Biochemist: The target is a DUF192 domain-containing protein from Bacteriovoracales.

Target sequence: MKLKKQSGELIAEKIKIADSFFARLIGLMFKGPLVEFDSLLIKKCNSIHTFFMKYPIDVVFMNKNFKVVRVYRNIKPWRMTRIVFGATQVIEFEAGKLKGDLKVGEELELCIN

Starting minibinder sequence: SDAYFKLSPKQLVIMAGRIIIAIRRQMRKEGGKPSPELQEVLDAFIDAHKKAKEAYKRELANQ

Folding the sequences together gives this model.
Amino acid sequence: MKLKKQSGELIAEKIKIADSFFARLIGLMFKGPLVEFDSLLIKKCNSIHTFFMKYPIDVVFMNKNFKVVRVYRNIKPWRMTRIVFGATQVIEFEAGKLKGDLKVGEELELCIN
Amino acid sequence: SDAYFKLSPKQLVIMAGRIIIAIRRQMRKEGGKPSPELQEVLDAFIDAHKKAKEAYKRELANQ
């Protein structure tokens, strides 16, 4: 599963999905950076925390159609965001792994194959 | 600007407490024995909650 800009530029090449209660709660807590995946997509989420994180993260909040609502970069461990109105999901990367200049309002494309 | 923040001891007591309750409620709904990973997460929040209470007590003692 991949996420890309309308230009075709890849944002995420191999996305891990967190959609259950516990998967959404745990996120990337207690773990080193993902190895088989480059990102974590957390469903049904409009605010995140970095409790028990081992490294900072870049995050992109999106609506249900993958339209970018907010971008935060380099969120350090032991932080929490305010509610991001309009967001229904968030994708998280190790800090620095979110490439390019991603703008609020940009519509991204999810490619299942 | 500061769209994300570090929690005060009091805020962490409240948040960790709510998370612990939510985890236990979910465990009861699902029944059965919790996974080791889930138990580790619960224990981590219990410990964080305890430490936050101690930090909050210290704040109150310094007022």

Structural biologist: The structures and binding effects here are computed, and would take experiments to confirm.

Biochemist: What happens in the first round, with aspartate in place of the binder's Phe5 and valine in place of its Glu30?

Structural biologist: Phe5, in a loop, lies against the target's Met80 and Arg82 and makes a backbone hydrogen bond with Met80. Glu30, in helix 1, touches the target's Phe22. The pair is predicted to weaken binding, so the starting sequence remains the working design. No reliable pose emerges. Aspartate may suit the greasy Met80 poorly, but either mutation could be responsible.

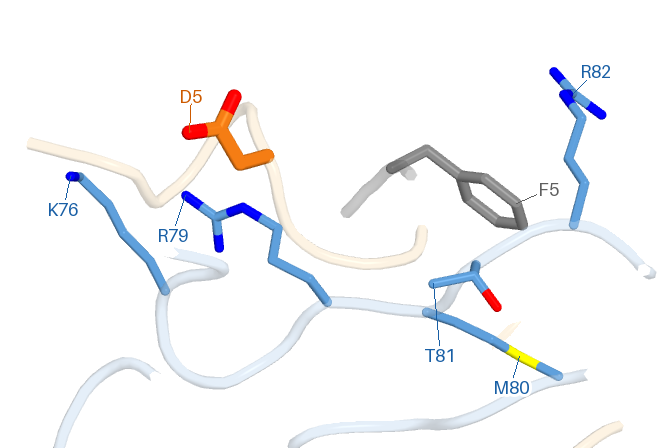
Aspartate in place of Phe5, overlaid on the earlier pose, with the old side chain gray, the new one orange, and target residues including Met80 and Arg82 blue. Here and below, any dashes link polar atoms that lie close in one sampled model; the text counts only contacts that most of the models share.

Biochemist: What about leucine in place of Met15, with isoleucine in place of Phe45?

Structural biologist: Met15, in helix 1, meets the target's Met80, while Phe45, in helix 2, sits against its Met29, Phe51 and Phe52. Predicted binding is reduced, and the binder's placement becomes uncertain. Isoleucine probably covers that hydrophobic patch less well than a broad ring, though the effects aren't separated.

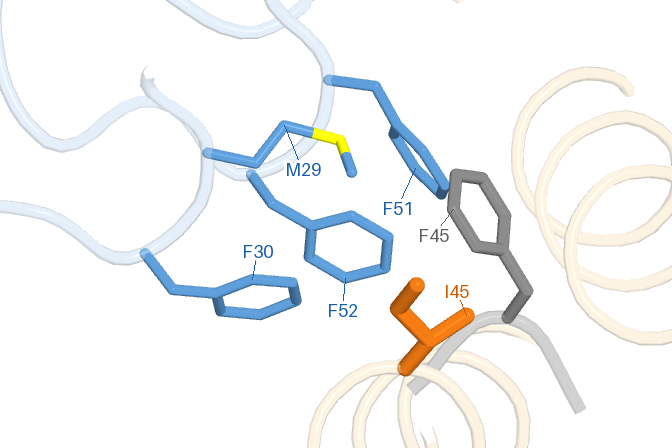
Isoleucine in place of Phe45, with target Met29, Phe30, Phe51 and Phe52.

Biochemist: And glutamine in place of Glu37?

Structural biologist: Glu37, in helix 2, rests on the target's Ile26. Predicted binding is essentially unchanged, so the mutation isn't kept. Glutamine touches the target's Phe22 instead, and the negative charge appears to matter little.

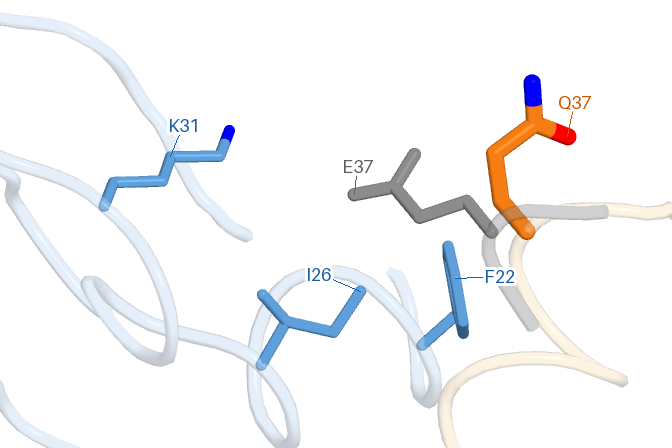
Glutamine in place of Glu37, near target Phe22, Ile26 and Lys31.

Biochemist: How does phenylalanine in place of Gln26 fare?

Structural biologist: Gln26, in helix 1, contacts Phe21 and Phe22 on a target helix. Predicted affinity falls. There is no dependable pose to explain why, but a rigid ring may not fit where the flexible glutamine does, even beside other aromatics.

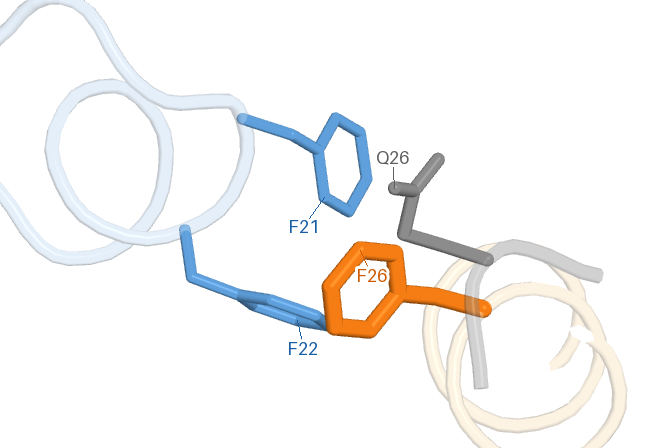
Phenylalanine in place of Gln26, beside target Phe21 and Phe22.

Biochemist: What does lysine in place of Glu37 do?

Structural biologist: It reverses the charge next to the target's Ile26. Predicted affinity holds about level, and glutamate stays. Lysine only grazes the target's Ile26 and Phe30, which suggests a peripheral position that accepts either charge.

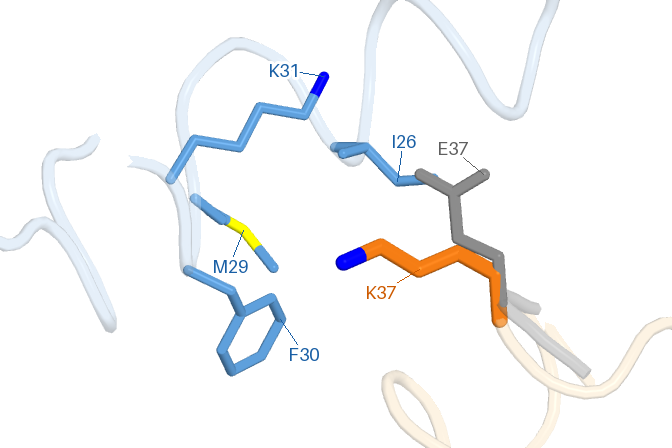
Lysine in place of Glu37, near target Ile26, Phe30 and Lys31.

Biochemist: And leucine in place of Lys6, together with arginine in place of Leu7?

Structural biologist: In the binder's loop, Lys6 lies along the target's Arg79, and Leu7 against its Phe51 and Met80. These mutations are predicted to weaken binding and are dropped. The bound arrangement is unresolved. Pressing a charged arginine onto nonpolar side chains could be costly, although losing Lys6 may contribute too.

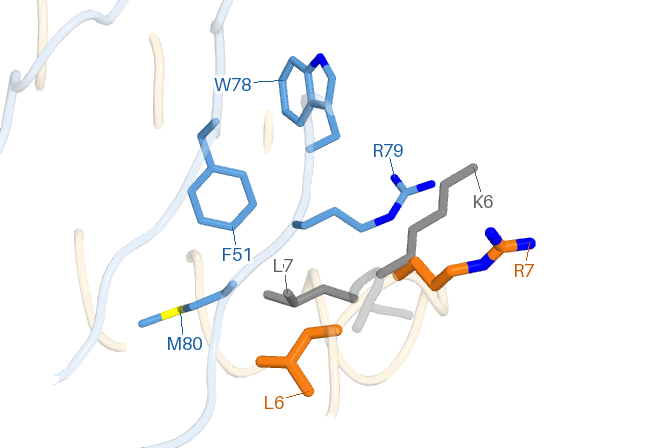
Arginine in place of Leu7 and leucine in place of Lys6, with target Phe51, Arg79 and Met80.

Biochemist: What comes of proline in place of Leu7 and leucine in place of Ala48?

Structural biologist: Leu7 touches the target's Phe51 and Met80, and Ala48, in helix 2, reaches only its Phe52. Predicted affinity rises sharply, and this becomes the working design. Pro7 keeps the same partners, while Leu48 spans the target's Phe51, Phe52 and Trp78. Leucine plausibly fills space against that aromatic cluster, and proline may stiffen the loop, but the gain belongs to the pair.

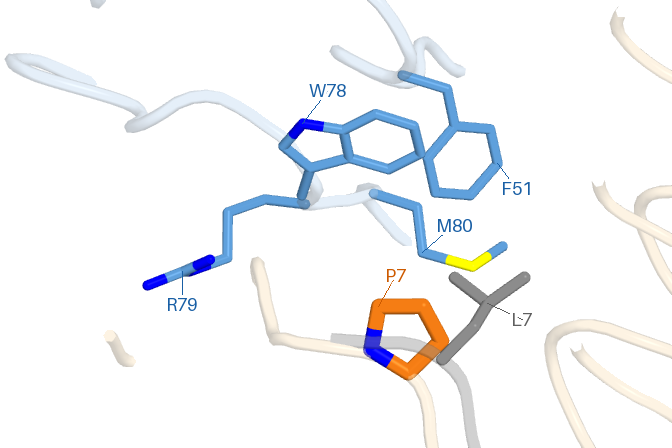
Proline in place of Leu7, with target Phe51, Trp78 and Met80.

Biochemist: From there, what about tyrosine in place of Ala3 and tryptophan in place of Lys6?

Structural biologist: Ala3, in the loop, touches the target's Tyr72 and forms a backbone hydrogen bond with its Arg82. Lys6 meets the target's Arg79. Predicted binding is reduced, so neither mutation carries forward. Those contacts all persist, and Tyr3 even reaches the target's Arg70, so the contacts don't explain the loss.

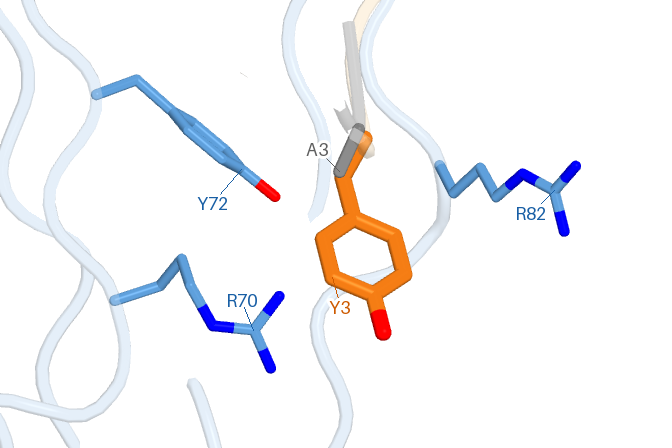
Tyrosine in place of Ala3, near target Arg70, Tyr72 and Arg82.

Biochemist: How about tyrosine in place of Phe5?

Structural biologist: Phe5 leans on the target's Met80 and Arg82, with its backbone bonded to Met80. There is no appreciable change in predicted binding, and phenylalanine stays. Tyrosine preserves both the packing and the hydrogen bond, so its hydroxyl seems to be tolerated without adding anything.

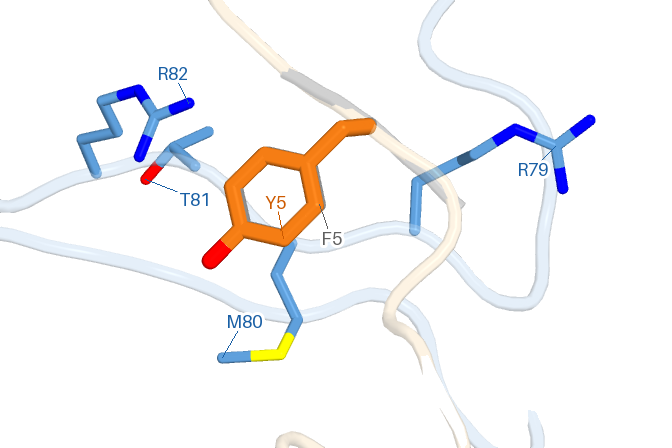
Tyrosine in place of Phe5, beside target Met80 and Arg82.

Biochemist: And alanine in place of Phe45?

Structural biologist: In the working design, Phe45 sits against the target's Met29 and Phe52. Predicted affinity falls steeply. Alanine scarcely reaches Phe52, and the backbone hydrogen bond between binder Ala3 and target Arg82 also disappears. The ring looks like a hydrophobic anchor that helps seat the whole binder, and it is retained.

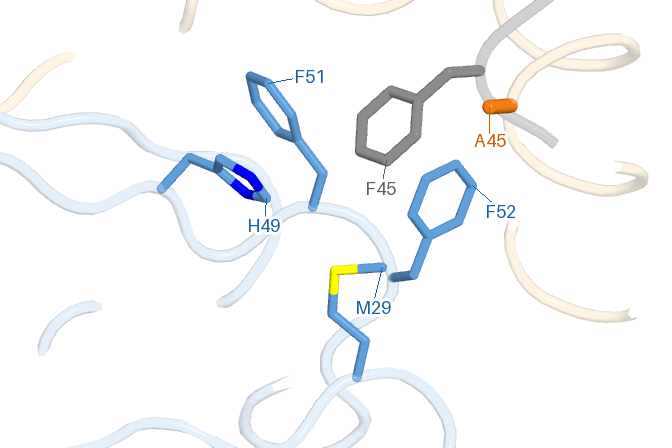
Alanine in place of Phe45, with target Met29, His49, Phe51 and Phe52.

Biochemist: What happens with isoleucine in place of Val41 and asparagine in place of Leu48?

Structural biologist: Val41, in helix 2, now touches the target's Leu25, and Leu48 covers its Phe51, Phe52 and Trp78. The combination is predicted to weaken binding and is set aside. Ile41 adds the target's Phe22 and Ile26, but Asn48 keeps only Phe52. A polar amide at the aromatic cluster may cost more than any benefit from isoleucine.

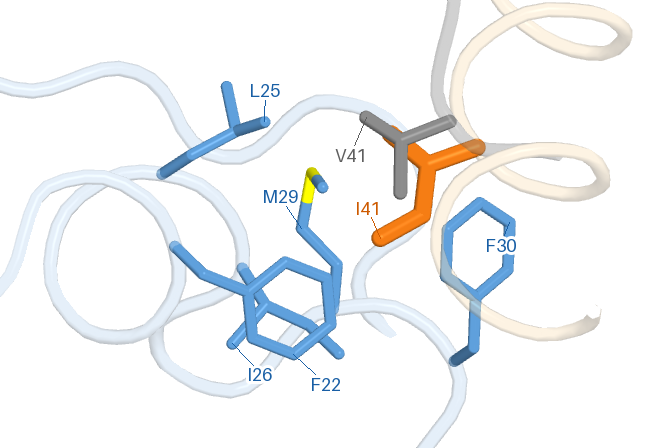
Isoleucine in place of Val41, near target Phe22, Leu25 and Ile26.

Biochemist: What about tryptophan in place of both Pro7 and Leu38?

Structural biologist: Pro7 nestles against the target's Phe51 and Met80, and Leu38, in helix 2, against its Phe22. Predicted binding is greatly reduced, so the working design stands. No trustworthy pose is available. One or both tryptophans may be too bulky, however well their chemistry suits a hydrophobic surface.

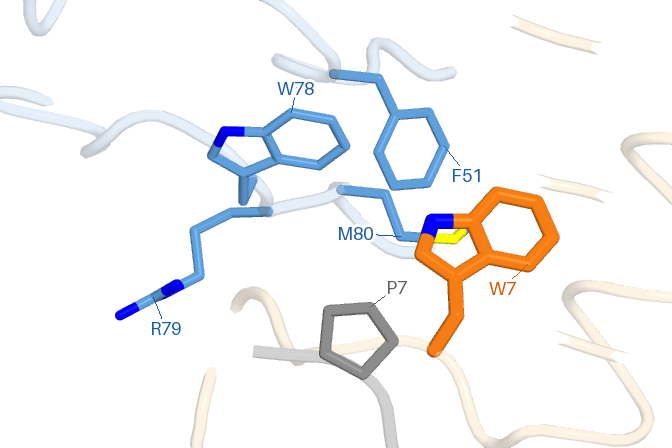
Tryptophan in place of Pro7, with target Phe51, Trp78 and Met80.

Biochemist: And a round with methionine in place of both Phe5 and Leu48?

Structural biologist: Phe5 contacts the target's Met80 and Arg82, and Leu48 its Phe51, Phe52 and Trp78. Predicted affinity is about the same, and neither mutation is adopted. Met5 loses the packing but holds the backbone hydrogen bond, while Met48 keeps leucine's partners. The ring at position 5 may be dispensable, and another sizeable nonpolar side chain seems to serve at 48.

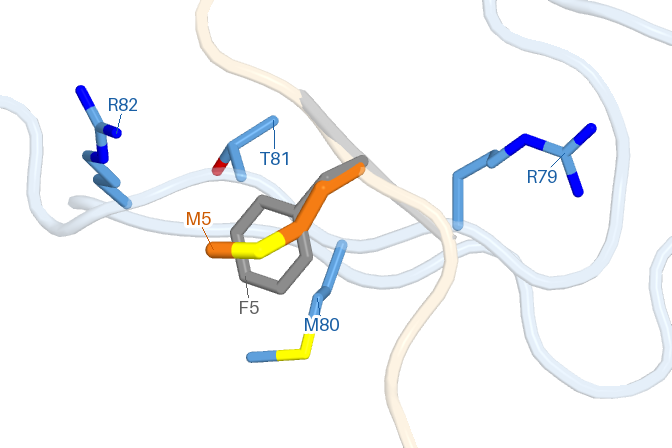
Methionine in place of Phe5, beside target Met80 and Arg82.

Biochemist: How do valine in place of Ile19 and isoleucine in place of Gln26 fare?

Structural biologist: Both sit in helix 1, where Ile19 just brushes the target's Leu25 and His49, and Gln26 now touches its Phe21. Predicted affinity falls, and the pair is dropped. Yet Val19 settles on Leu25, binder Ile26 meets target Phe21 and Phe22, and binder Glu37 gains a salt bridge with target Lys31. These contacts don't account for the result, though it echoes the earlier hydrophobic replacement of Gln26.

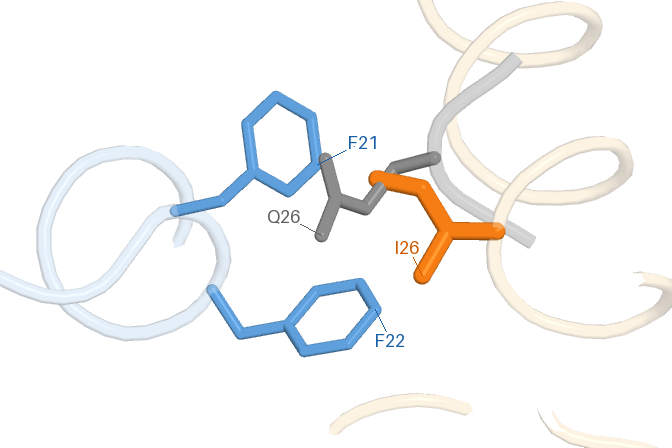
Isoleucine in place of Gln26, beside target Phe21 and Phe22.

Biochemist: What does arginine in place of Glu37 do?

Structural biologist: Glu37 has no consistent target partner in the working design. Predicted binding is effectively unchanged, so glutamate remains. Arginine rests on the target's Phe22, while binder Ala3 loses its backbone bond to target Arg82. As with glutamine and lysine, charge here seems unimportant.

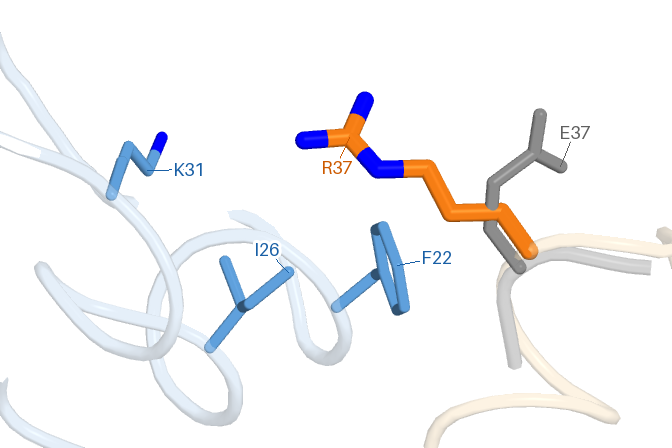
Arginine in place of Glu37, near target Phe22, Ile26 and Lys31.

Biochemist: And methionine in place of Leu38, with phenylalanine in place of Glu40?

Structural biologist: Leu38 touches the target's Phe22, while Glu40, also in helix 2, makes no lasting contact. Predicted binding is improved, and both mutations enter the working design. Met38 stays on Phe22, binder Ile23 joins it there, and Phe40 meets the target's Phe30. That new aromatic pairing is a plausible cause, though methionine's share isn't isolated.

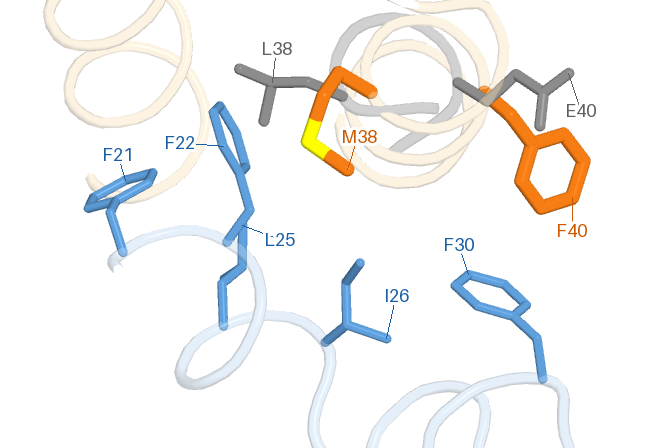
Methionine in place of Leu38 and phenylalanine in place of Glu40, with target Phe21, Phe22 and Phe30.

Biochemist: What about alanine in place of Met15?

Structural biologist: Met15 now lies against the target's Phe51. The mutation is predicted to strengthen binding and is carried forward. Alanine touches both Phe51 and Met80 of the target, and contacts shift elsewhere. Binder Met38 gains target Phe21, binder Glu37 and Val41 replace Ile23 and Gln26 on target Phe22, and Glu37 leaves target Ile26. The smaller side chain may let the helices settle more comfortably.

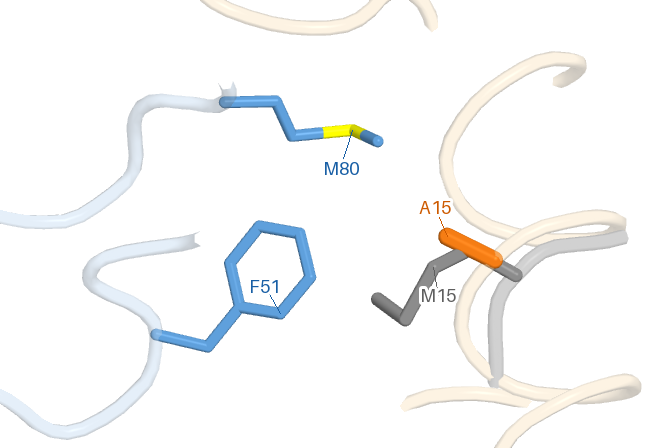
Alanine in place of Met15, beside target Phe51 and Met80.

Biochemist: What happens with glutamate in place of Gln26 and alanine in place of Met38?

Structural biologist: Gln26 touches the target's Phe21, and Met38 its Phe21 and Phe22. Predicted affinity hardly moves, so the working design stays. Glu26 reaches both rings, while Ala38 keeps only Phe22. Binder Ile23 regains Phe22, and binder Glu37 and Val41 move from it to the target's Ile26. This repacking may compensate for the shorter side chain.

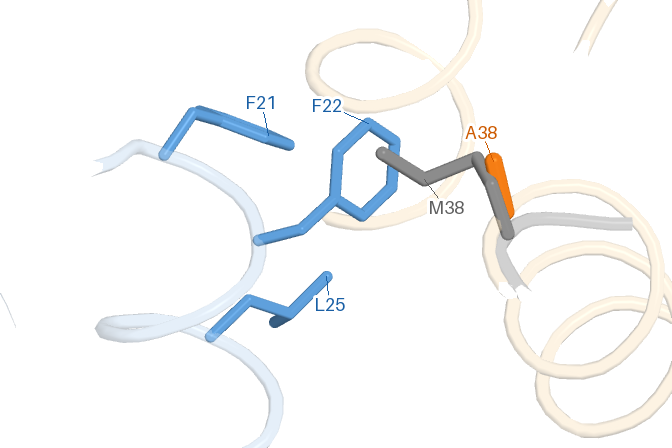
Alanine in place of Met38, near target Phe21, Phe22 and Leu25.

Biochemist: Which design comes out best overall?

Structural biologist: The one with proline in place of Leu7, alanine in place of Met15, methionine in place of Leu38, phenylalanine in place of Glu40 and leucine in place of Ala48. Its predicted binding is greatly improved over the start, and its interface is modelled with confidence.

Its sequence is: SDAYFKPSPKQLVIAAGRIIIAIRRQMRKEGGKPSPEMQFVLDAFIDLHKKAKEAYKRELANQ

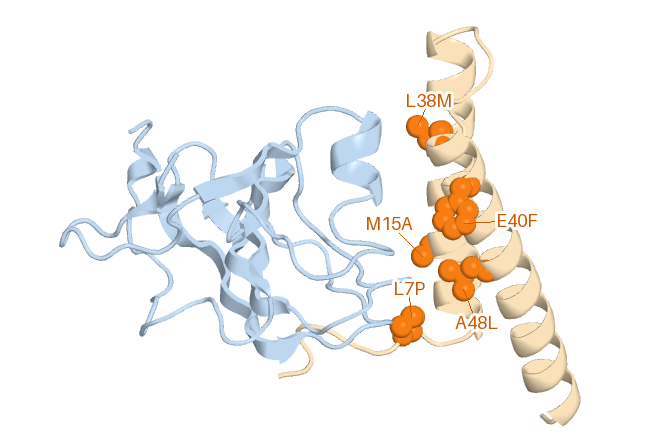
The whole final complex, with the target pale blue, the binder pale orange, and side chains that differ from the start as orange spheres.

Biochemist: So what does this target want from a binder?

Structural biologist: The predictions favor well-fitted nonpolar side chains over its exposed aromatics and methionines. On binder helix 2, the clearest case is the ring of Phe45 against target Met29 and Phe52. Leucine or methionine at 48 covers target Phe51, Phe52 and Trp78, and Phe40 and Ala44 meet target Phe30. Binder Ile23, Met38 and Val41 share the target helix bearing Phe21, Phe22 and Leu25.

In the binder's loop, Tyr4 lies across target Tyr72, Ile75, Arg79 and Thr81, and position 5 bonds to the backbone of target Met80 as phenylalanine, tyrosine or methionine. Compact residues, Pro7 and Ala15, are favored against target Phe51 and Met80.

The predictions argue against shrinking Phe45 or putting phenylalanine at binder position 26. With less certainty, because the mutations come in pairs, they also disfavor aspartate at 5, arginine at 7, isoleucine at 26, asparagine at 48, and large aromatics at 3, 6, 7 or 38. Changing the charge at 37 brings no predicted gain, and extra contacts alone are no assurance of one.